The binder covered a patch on a bacterial lytic transglycosylase domain-containing protein, formed mainly by a short stretch of helix and a neighbouring loop.

Target sequence: MTHDPLIDRAAASHGLDPALVRAVVAAESGGDTFAIRYEPRFFDRYVQSDPTVKARTPCTLETEKRARATSWGLMQVMGSTARGLGFDRAFLSRLSDPETGLEYGCRYLARLAGLHRQRLGWPGVVAAYNAGSPRLDAQGDYVNQAYVDNIARLLGGTWPQ

The starting design was a helical minibinder of 86 residues: NDEEQEAIAMELVLLSIKVGNGSKKAQERFAKLWGKLTPKGQQMFLDMYFEYVTEPAIKKLLASGNLPPDVAELVAKRLAEEIAKR

Computed backbone of the complex, before any changes:
Amino acid sequence: MTHDPLIDRAAASHGLDPALVRAVVAAESGGDTFAIRYEPRFFDRYVQSDPTVKARTPCTLETEKRARATSWGLMQVMGSTARGLGFDRAFLSRLSDPETGLEYGCRYLARLAGLHRQRLGWPGVVAAYNAGSPRLDAQGDYVNQAYVDNIARLLGGTWPQ
Amino acid sequence: NDEEQEAIAMELVLLSIKVGNGSKKAQERFAKLWGKLTPKGQQMFLDMYFEYVTEPAIKKLLASGNLPPDVAELVAKRLAEEIAKR
Repeated sequence: MTHDPLIDRAAASHGLDPALVRAVVAAESGGDTFAIRYEPRFFDRYVQSDPTVKARTPCTLETEKRARATSWGLMQVMGSTARGLGFDRAFLSRLSDPETGLEYGCRYLARLAGLHRQRLGWPGVVAAYNAGSPRLDAQGDYVNQAYVDNIARLLGGTWPQ
Repeated sequence: NDEEQEAIAMELVLLSIKVGNGSKKAQERFAKLWGKLTPKGQQMFLDMYFEYVTEPAIKKLLASGNLPPDVAELVAKRLAEEIAKR
């Protein structure tokens, strides 16, 4: 199943190259809008004890906390990330809707481009998308260089401008 | 201006990896660019360096002996401060 028209629209609305968004979708979910990954270390470290986490009726607090520590949908947006980007619906599982997931994934990718693209280029931006931040080791590789290499491969070896 | 200082600082961050790995060309370039930084630009370098580079890579650079002495002192001081926050 392809979501190319939705990808094209979401990329355009955020000033992103559609090929890049398509590569991220392929890398993150393989195009499966119902891809879900719970992150128990993230839950334990950042969510479980955070007193500022609130639920919106009818979602319970327990469900909200678990959903914040889950990566959702086509672009595998973490629920916590989506809340920080302004996602305001009661259930974070709405991020599995293709249009919703692409909107928040593109918001995040565009935010990271604003932070890192000029300094580190698109490789640094996609490193940050996957790892939260673009960190370089002593070899000059990102700590998640395999992810960056996979995006480069999916792009056919040519990063956008 | 601050944009120019930031660009120089970021180039220094990327050069520091090659400096730590022994590149003489990188060491020469690093020294030239460092000389262009104001004290504010030097602080930008330190902030970015500790943001974008892993602690093992920072320690490798310090151990290399390849930094100008004043830069090595600033990096070592900042590393000690970061460790003390733990």

The target helix presented H116, R119 and L120, and the loop ran from P134 to G140. Binder residues E6, M10 and M48 gathered around R119, while I17, N21, A57 and the segment from E51 to T54 met the loop, with Y52 spanning both regions. All structures and mutational effects described here were inferred by computation, and none was measured. Each mutant was made from, and compared with, the best design so far, termed the working design.

## Mutant 1: positions 36 and 80

With K36->M and A80->P, the modelled complex seemed more tightly bound. Neither position, in binder helices 2 and 5 respectively, touched the target steadily before or after. The only new contact brought binder R86 near target R135, a pairing of like charges that does not explain the gain. Both mutations were carried forward.

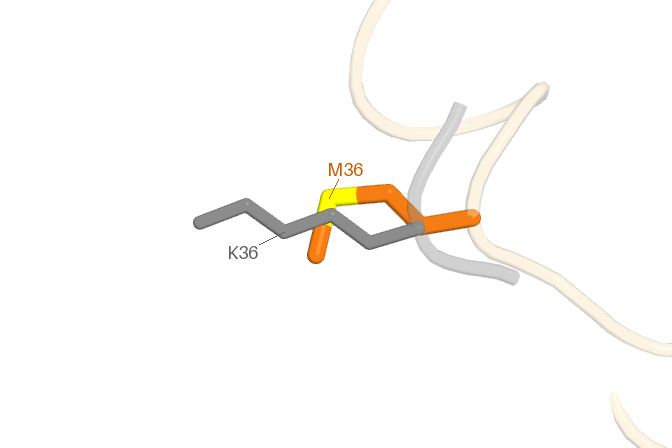
K36->M, with the old side chain in gray and the new in orange; target residues, blue in the close-ups, are too distant to appear here. Only one of the repeated predictions is pictured each time, with dashes for its possible hydrogen bonds; the discussion ignores those that don't recur across predictions.

## Mutant 2: position 60

Computationally, the binder carrying K60->R bound very unfavorably compared with the working design. K60, in helix 4, had only grazed target A138, and the mutant could not be placed reliably on the target. Arginine keeps the charge but has a bulkier tip, although so marginal a contact hardly accounts for the loss. K60 was retained.

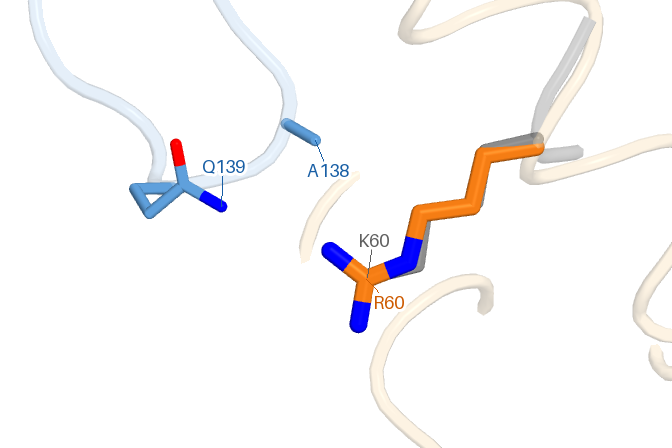
K60->R beside target A138 and Q139.

## Mutant 3: position 6

The affinity of the E6->D mutant was estimated to be higher than that of the working design. Both acids formed a salt bridge from helix 1 to target R119. Aspartate is one methylene shorter and may have held the same pairing with less flexibility to give up. D6 was adopted.

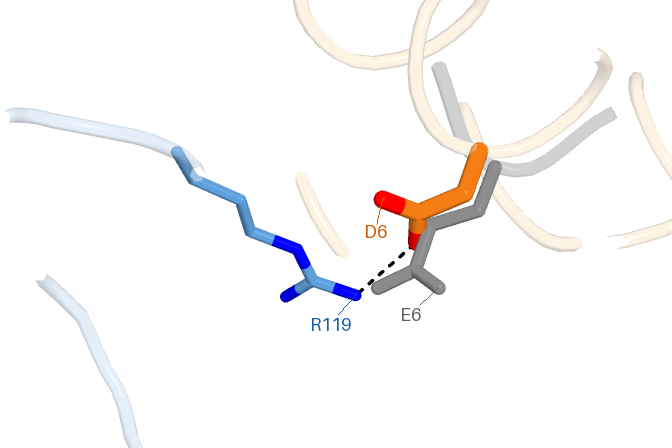
E6->D beside target R119.

## Mutant 4: positions 21 and 48

A binder combining N21->F and M48->W was predicted to bind far more weakly, with no dependable docking position. N21, in helix 1, had hydrogen-bonded to the backbone of target A138, and M48, in helix 3, had rested against R119. Phenylalanine cannot make that bond, and tryptophan may have crowded R119, but the two effects could not be separated. Neither mutation was kept.

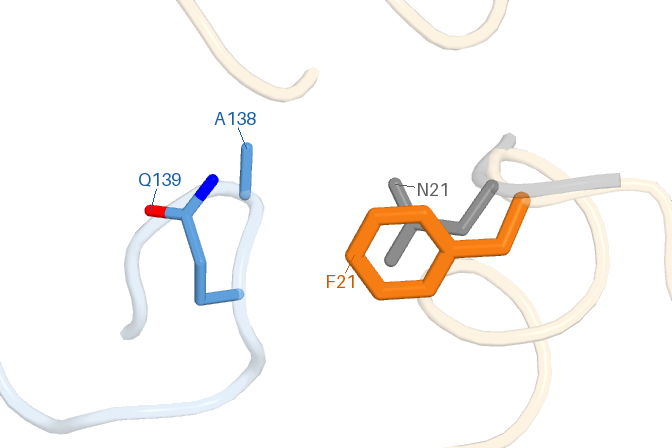
N21->F beside target A138 and Q139.

## Mutant 5: positions 63, 69 and 70

When the binder underwent A63->K, P69->K and D70->H, its complex was expected to form more readily. These positions in helices 4 and 5 made no lasting target contact in either form. The added positive charge or the removal of a proline may have acted indirectly, but the contacts offered no explanation. All three entered the working design.

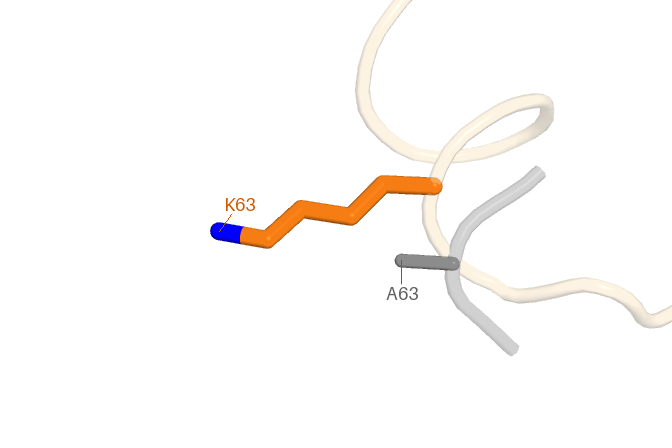
A63->K, with no target residue near enough to be drawn.

## Mutant 6: positions 48 and 56

Relative to the working design, M48->L with P56->E seemed to favor complex formation in the model. Leucine lay against target R119 as methionine had, and its less flexible hydrocarbon side chain plausibly suited the aliphatic stem of the arginine. Position 56, in helix 4, stayed clear of the target. Either mutation could have supplied the gain, and both were kept.

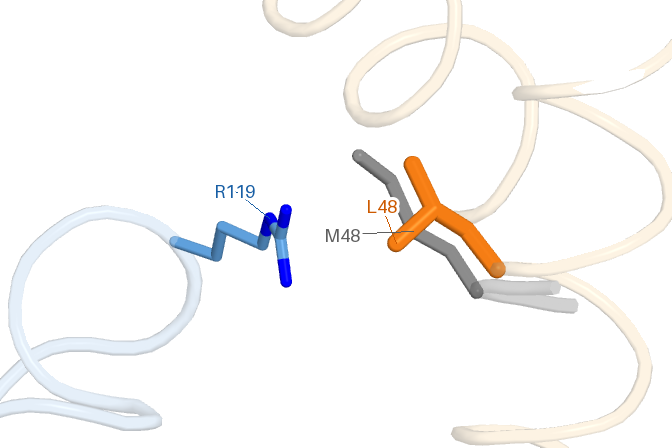
M48->L beside target R119.

## Mutant 7: position 48

With L48->E, the predicted complex seemed much more loosely bound. Glutamate maintained the packing against target R119 and added a salt bridge to it, while binder T54 gained contact with D137. Since D6 already paired with R119, a second acid may have gained too little to repay the cost of shedding its water. L48 remained.

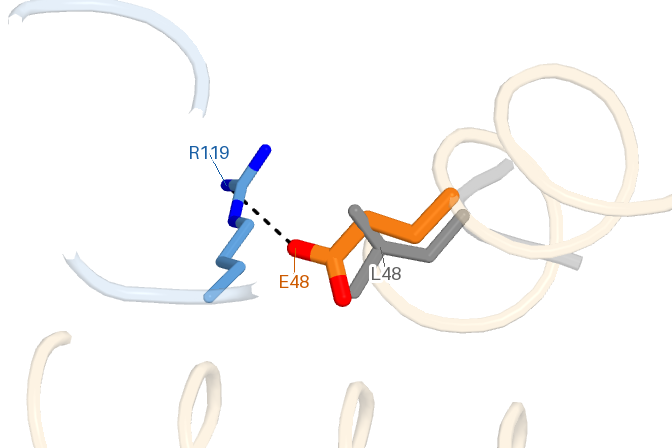
L48->E beside target R119.

## Mutant 8: positions 17, 52, 57 and 86

In the calculations, the binder carrying I17->M, Y52->W, A57->V and R86->D compared very unfavorably with the working design and found no credible binding position. I17 had contacted target L136 and G140, A57 had lain against D137 and A138, and R86 had been near R135. Y52 had hydrogen-bonded to H116 and R119 and nestled among those residues, L120 and P134. Replacing its phenol with a larger indole was a plausible cause, though not an isolated one. All four mutations were discarded.

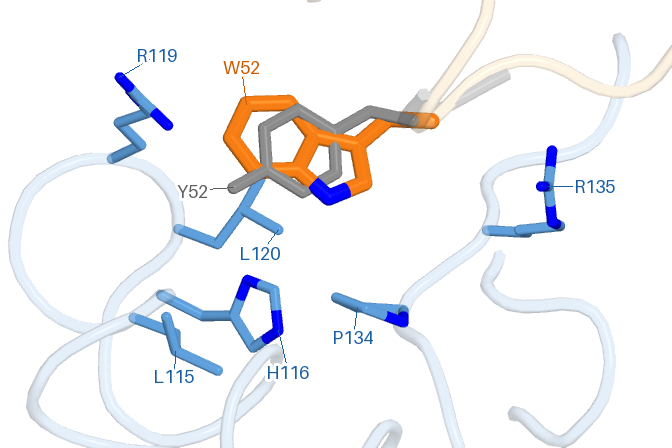
Y52->W, superimposed on the earlier design's pose, with target L115, H116, R119, L120, P134 and R135.

## Mutant 9: position 54

The estimated affinity of the T54->M mutant was far lower than that of the working design. This binder loop residue kept its main-chain hydrogen bond to target L136, and methionine added packing against R135, L136, D137 and V143. The extra contacts did not explain the loss, although a short, β-branched threonine may better support the local backbone shape. T54 was retained.

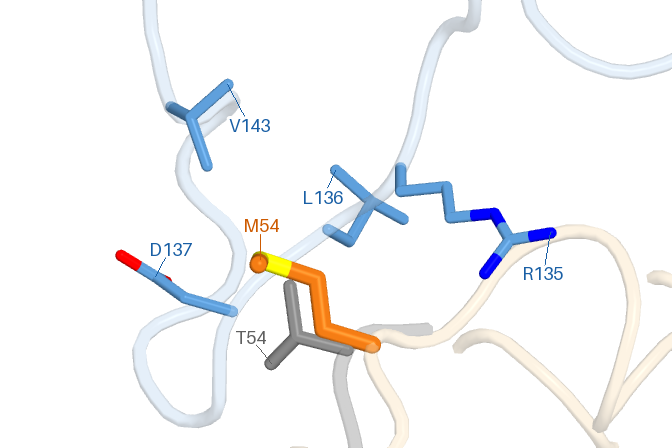
T54->M among target R135, L136, D137 and V143.

## Mutant 10: positions 6, 17 and 50

The combination of D6->E, I17->H and F50->E gave a binder predicted to bind much more weakly. E6 still paired with target R119, but reversed an earlier gain. Histidine contacted Q139 and G140, giving up isoleucine's hydrophobic contact with L136, and binder N21 lost its bond to A138. Position 50, in helix 3, went from brushing R135 to a backbone hydrogen bond with it. The altered fit along the target loop may have outweighed that bond, and the mutant was set aside.

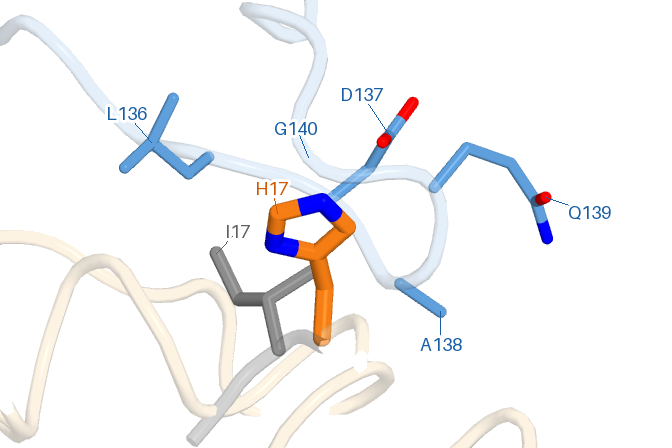
I17->H beside target residues L136 to G140.

## Mutant 11: positions 17 and 48

After I17->V and L48->M, the complex was expected to form less readily. Valine, like histidine, touched target Q139 and G140 but not L136, suggesting that isoleucine's length and shape helped it reach that leucine. M48 still lay against R119, though its return may also have contributed to the loss. I17 and L48 stayed.

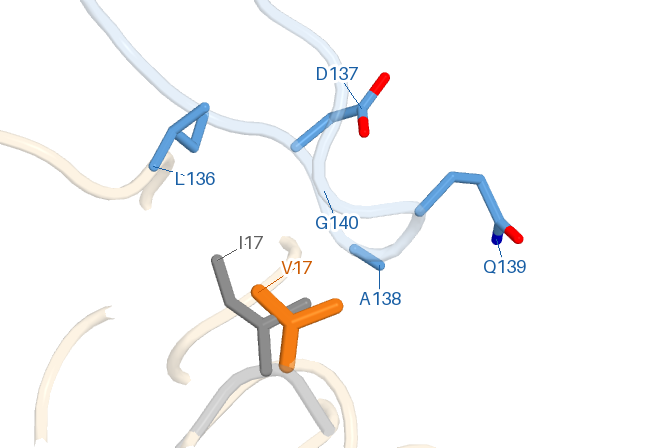
I17->V beside target residues L136 to G140.

## Mutant 12: position 21

In the model, N21->D appeared to strongly disfavor complex formation. The hydrogen bond to the backbone of target A138 disappeared, leaving aspartate without a steady partner. The two side chains are nearly the same size, but only the amide can ordinarily donate a hydrogen bond, so a donor was probably what this site required. N21 was kept.

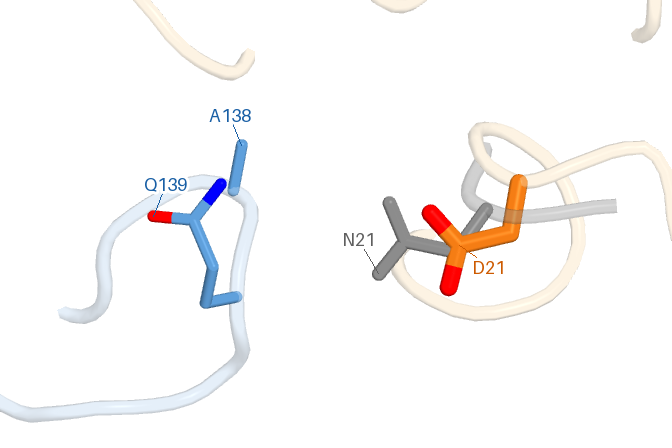
N21->D beside target A138 and Q139.

## Mutant 13: positions 52 and 53

With Y52->W and V53->Y, the computed complex seemed far more loosely bound, and its arrangement was uncertain. V53, in the binder loop, had only skimmed target R135 and L136. Two enlarged side chains may have overfilled the site, and the tyrosine hydroxyl at position 52 was again removed, but neither mutation was tested alone. Both were dropped.

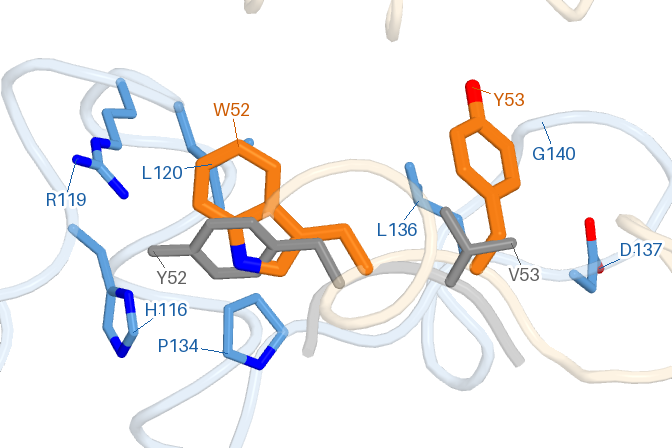
Y52->W and V53->Y with target H116, R119, L120, P134, L136, D137 and G140.

## Mutant 14: positions 10, 57 and 60

The binder carrying M10->S, A57->S and K60->R was computed to bind much less favorably than the working design. S10 touched and hydrogen-bonded to target R119 but lost methionine's contact with L120. S57 kept contact with A138 and lost D137, which binder T54 now touched. R60 settled against A138, showing that an arginine could be accommodated, although it had already been unfavorable on its own. The two serines may have added to the loss by replacing nonpolar surface. None was adopted.

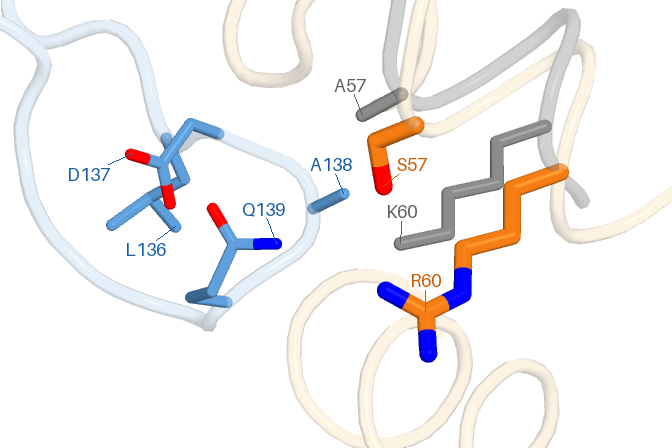
A57->S and K60->R beside target L136, D137, A138 and Q139.

## Mutant 15: positions 10, 51, 52 and 86

With M10->I, E51->K, Y52->E and R86->M, affinity was estimated to be far below that of the working design, and no reliable complex emerged. E51 had made a backbone hydrogen bond to target R135, and lysine introduced a like charge there. Glutamate at position 52 removed the ring that had filled the space between the target helix and P134. Either could have outweighed any effect of changing M10 near R119 or removing the charge of R86. The working design was unchanged.

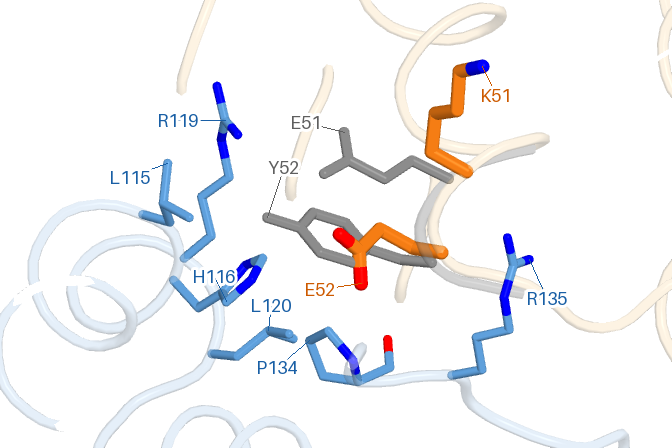
Y52->E and E51->K, superimposed on the earlier design's pose, with target L115, H116, R119, L120, P134 and R135.

## Mutant 16: positions 3, 7, 10 and 35

A binder with E3->K, A7->K, M10->I and G35->S was predicted to bind more strongly than the working design. Positions 3 and 7 in helix 1 and position 35 in helix 2 had no persistent target contacts, before or after. I10 lay against target R119 but no longer reached L120, so that contact was evidently dispensable here. The contacts did not reveal the source of the gain, and all four mutations were accepted.

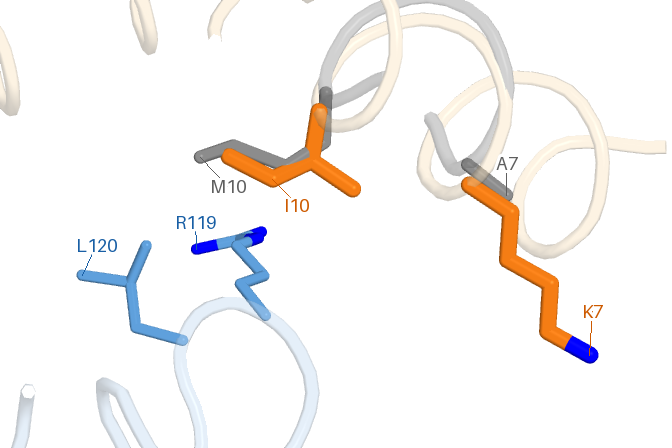
M10->I and A7->K near target R119 and L120.

## The resulting design and the target's preferences

Mutant 16 was the best design overall, with a confidently modelled interface and much stronger predicted binding than the starting design.

Final sequence: NDKEQDKIAIELVLLSIKVGNGSKKAQERFAKLWSMLTPKGQQMFLDLYFEYVTEEAIKKLLKSGNLPKHVAELVAKRLPEEIAKR

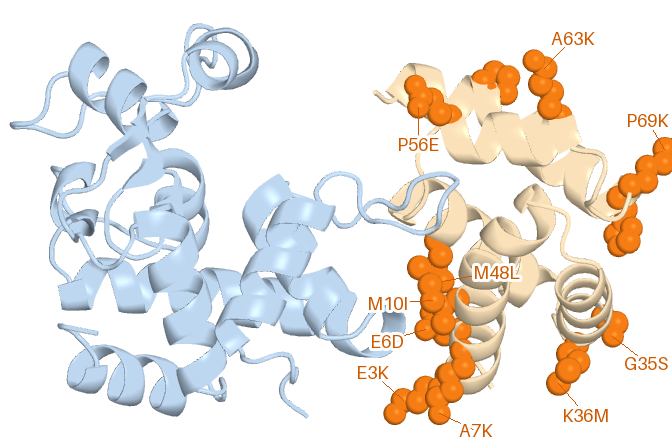
The final complex, with the target in pale blue, the binder in pale orange and side chains differing from the start as orange spheres.

At the target helix, the predictions favored surrounding R119 with one short acid, binder D6, and nonpolar side chains, I10 and L48. Binder Y52 joined the two halves of the site: it packed against H116, R119, L120 and P134, hydrogen-bonded to H116 and paired its backbone with L136. Every mutant lacking it was predicted to be far weaker, although each also carried other mutations.

Along the target loop, the predictions favored an amide donor at binder position 21 for the backbone of A138, and a compact threonine at position 54 over a long methionine. Less directly, they supported isoleucine at 17 to reach L136 and alanine at 57 against D137 and A138. The clearest substitutions to avoid were an acid at 21 or 48, methionine at 54 and arginine at 60. Extra contacts, even a salt bridge, did not ensure better predicted binding, and the favored designs preserved the core contacts while changing conservatively at the interface and more freely away from it.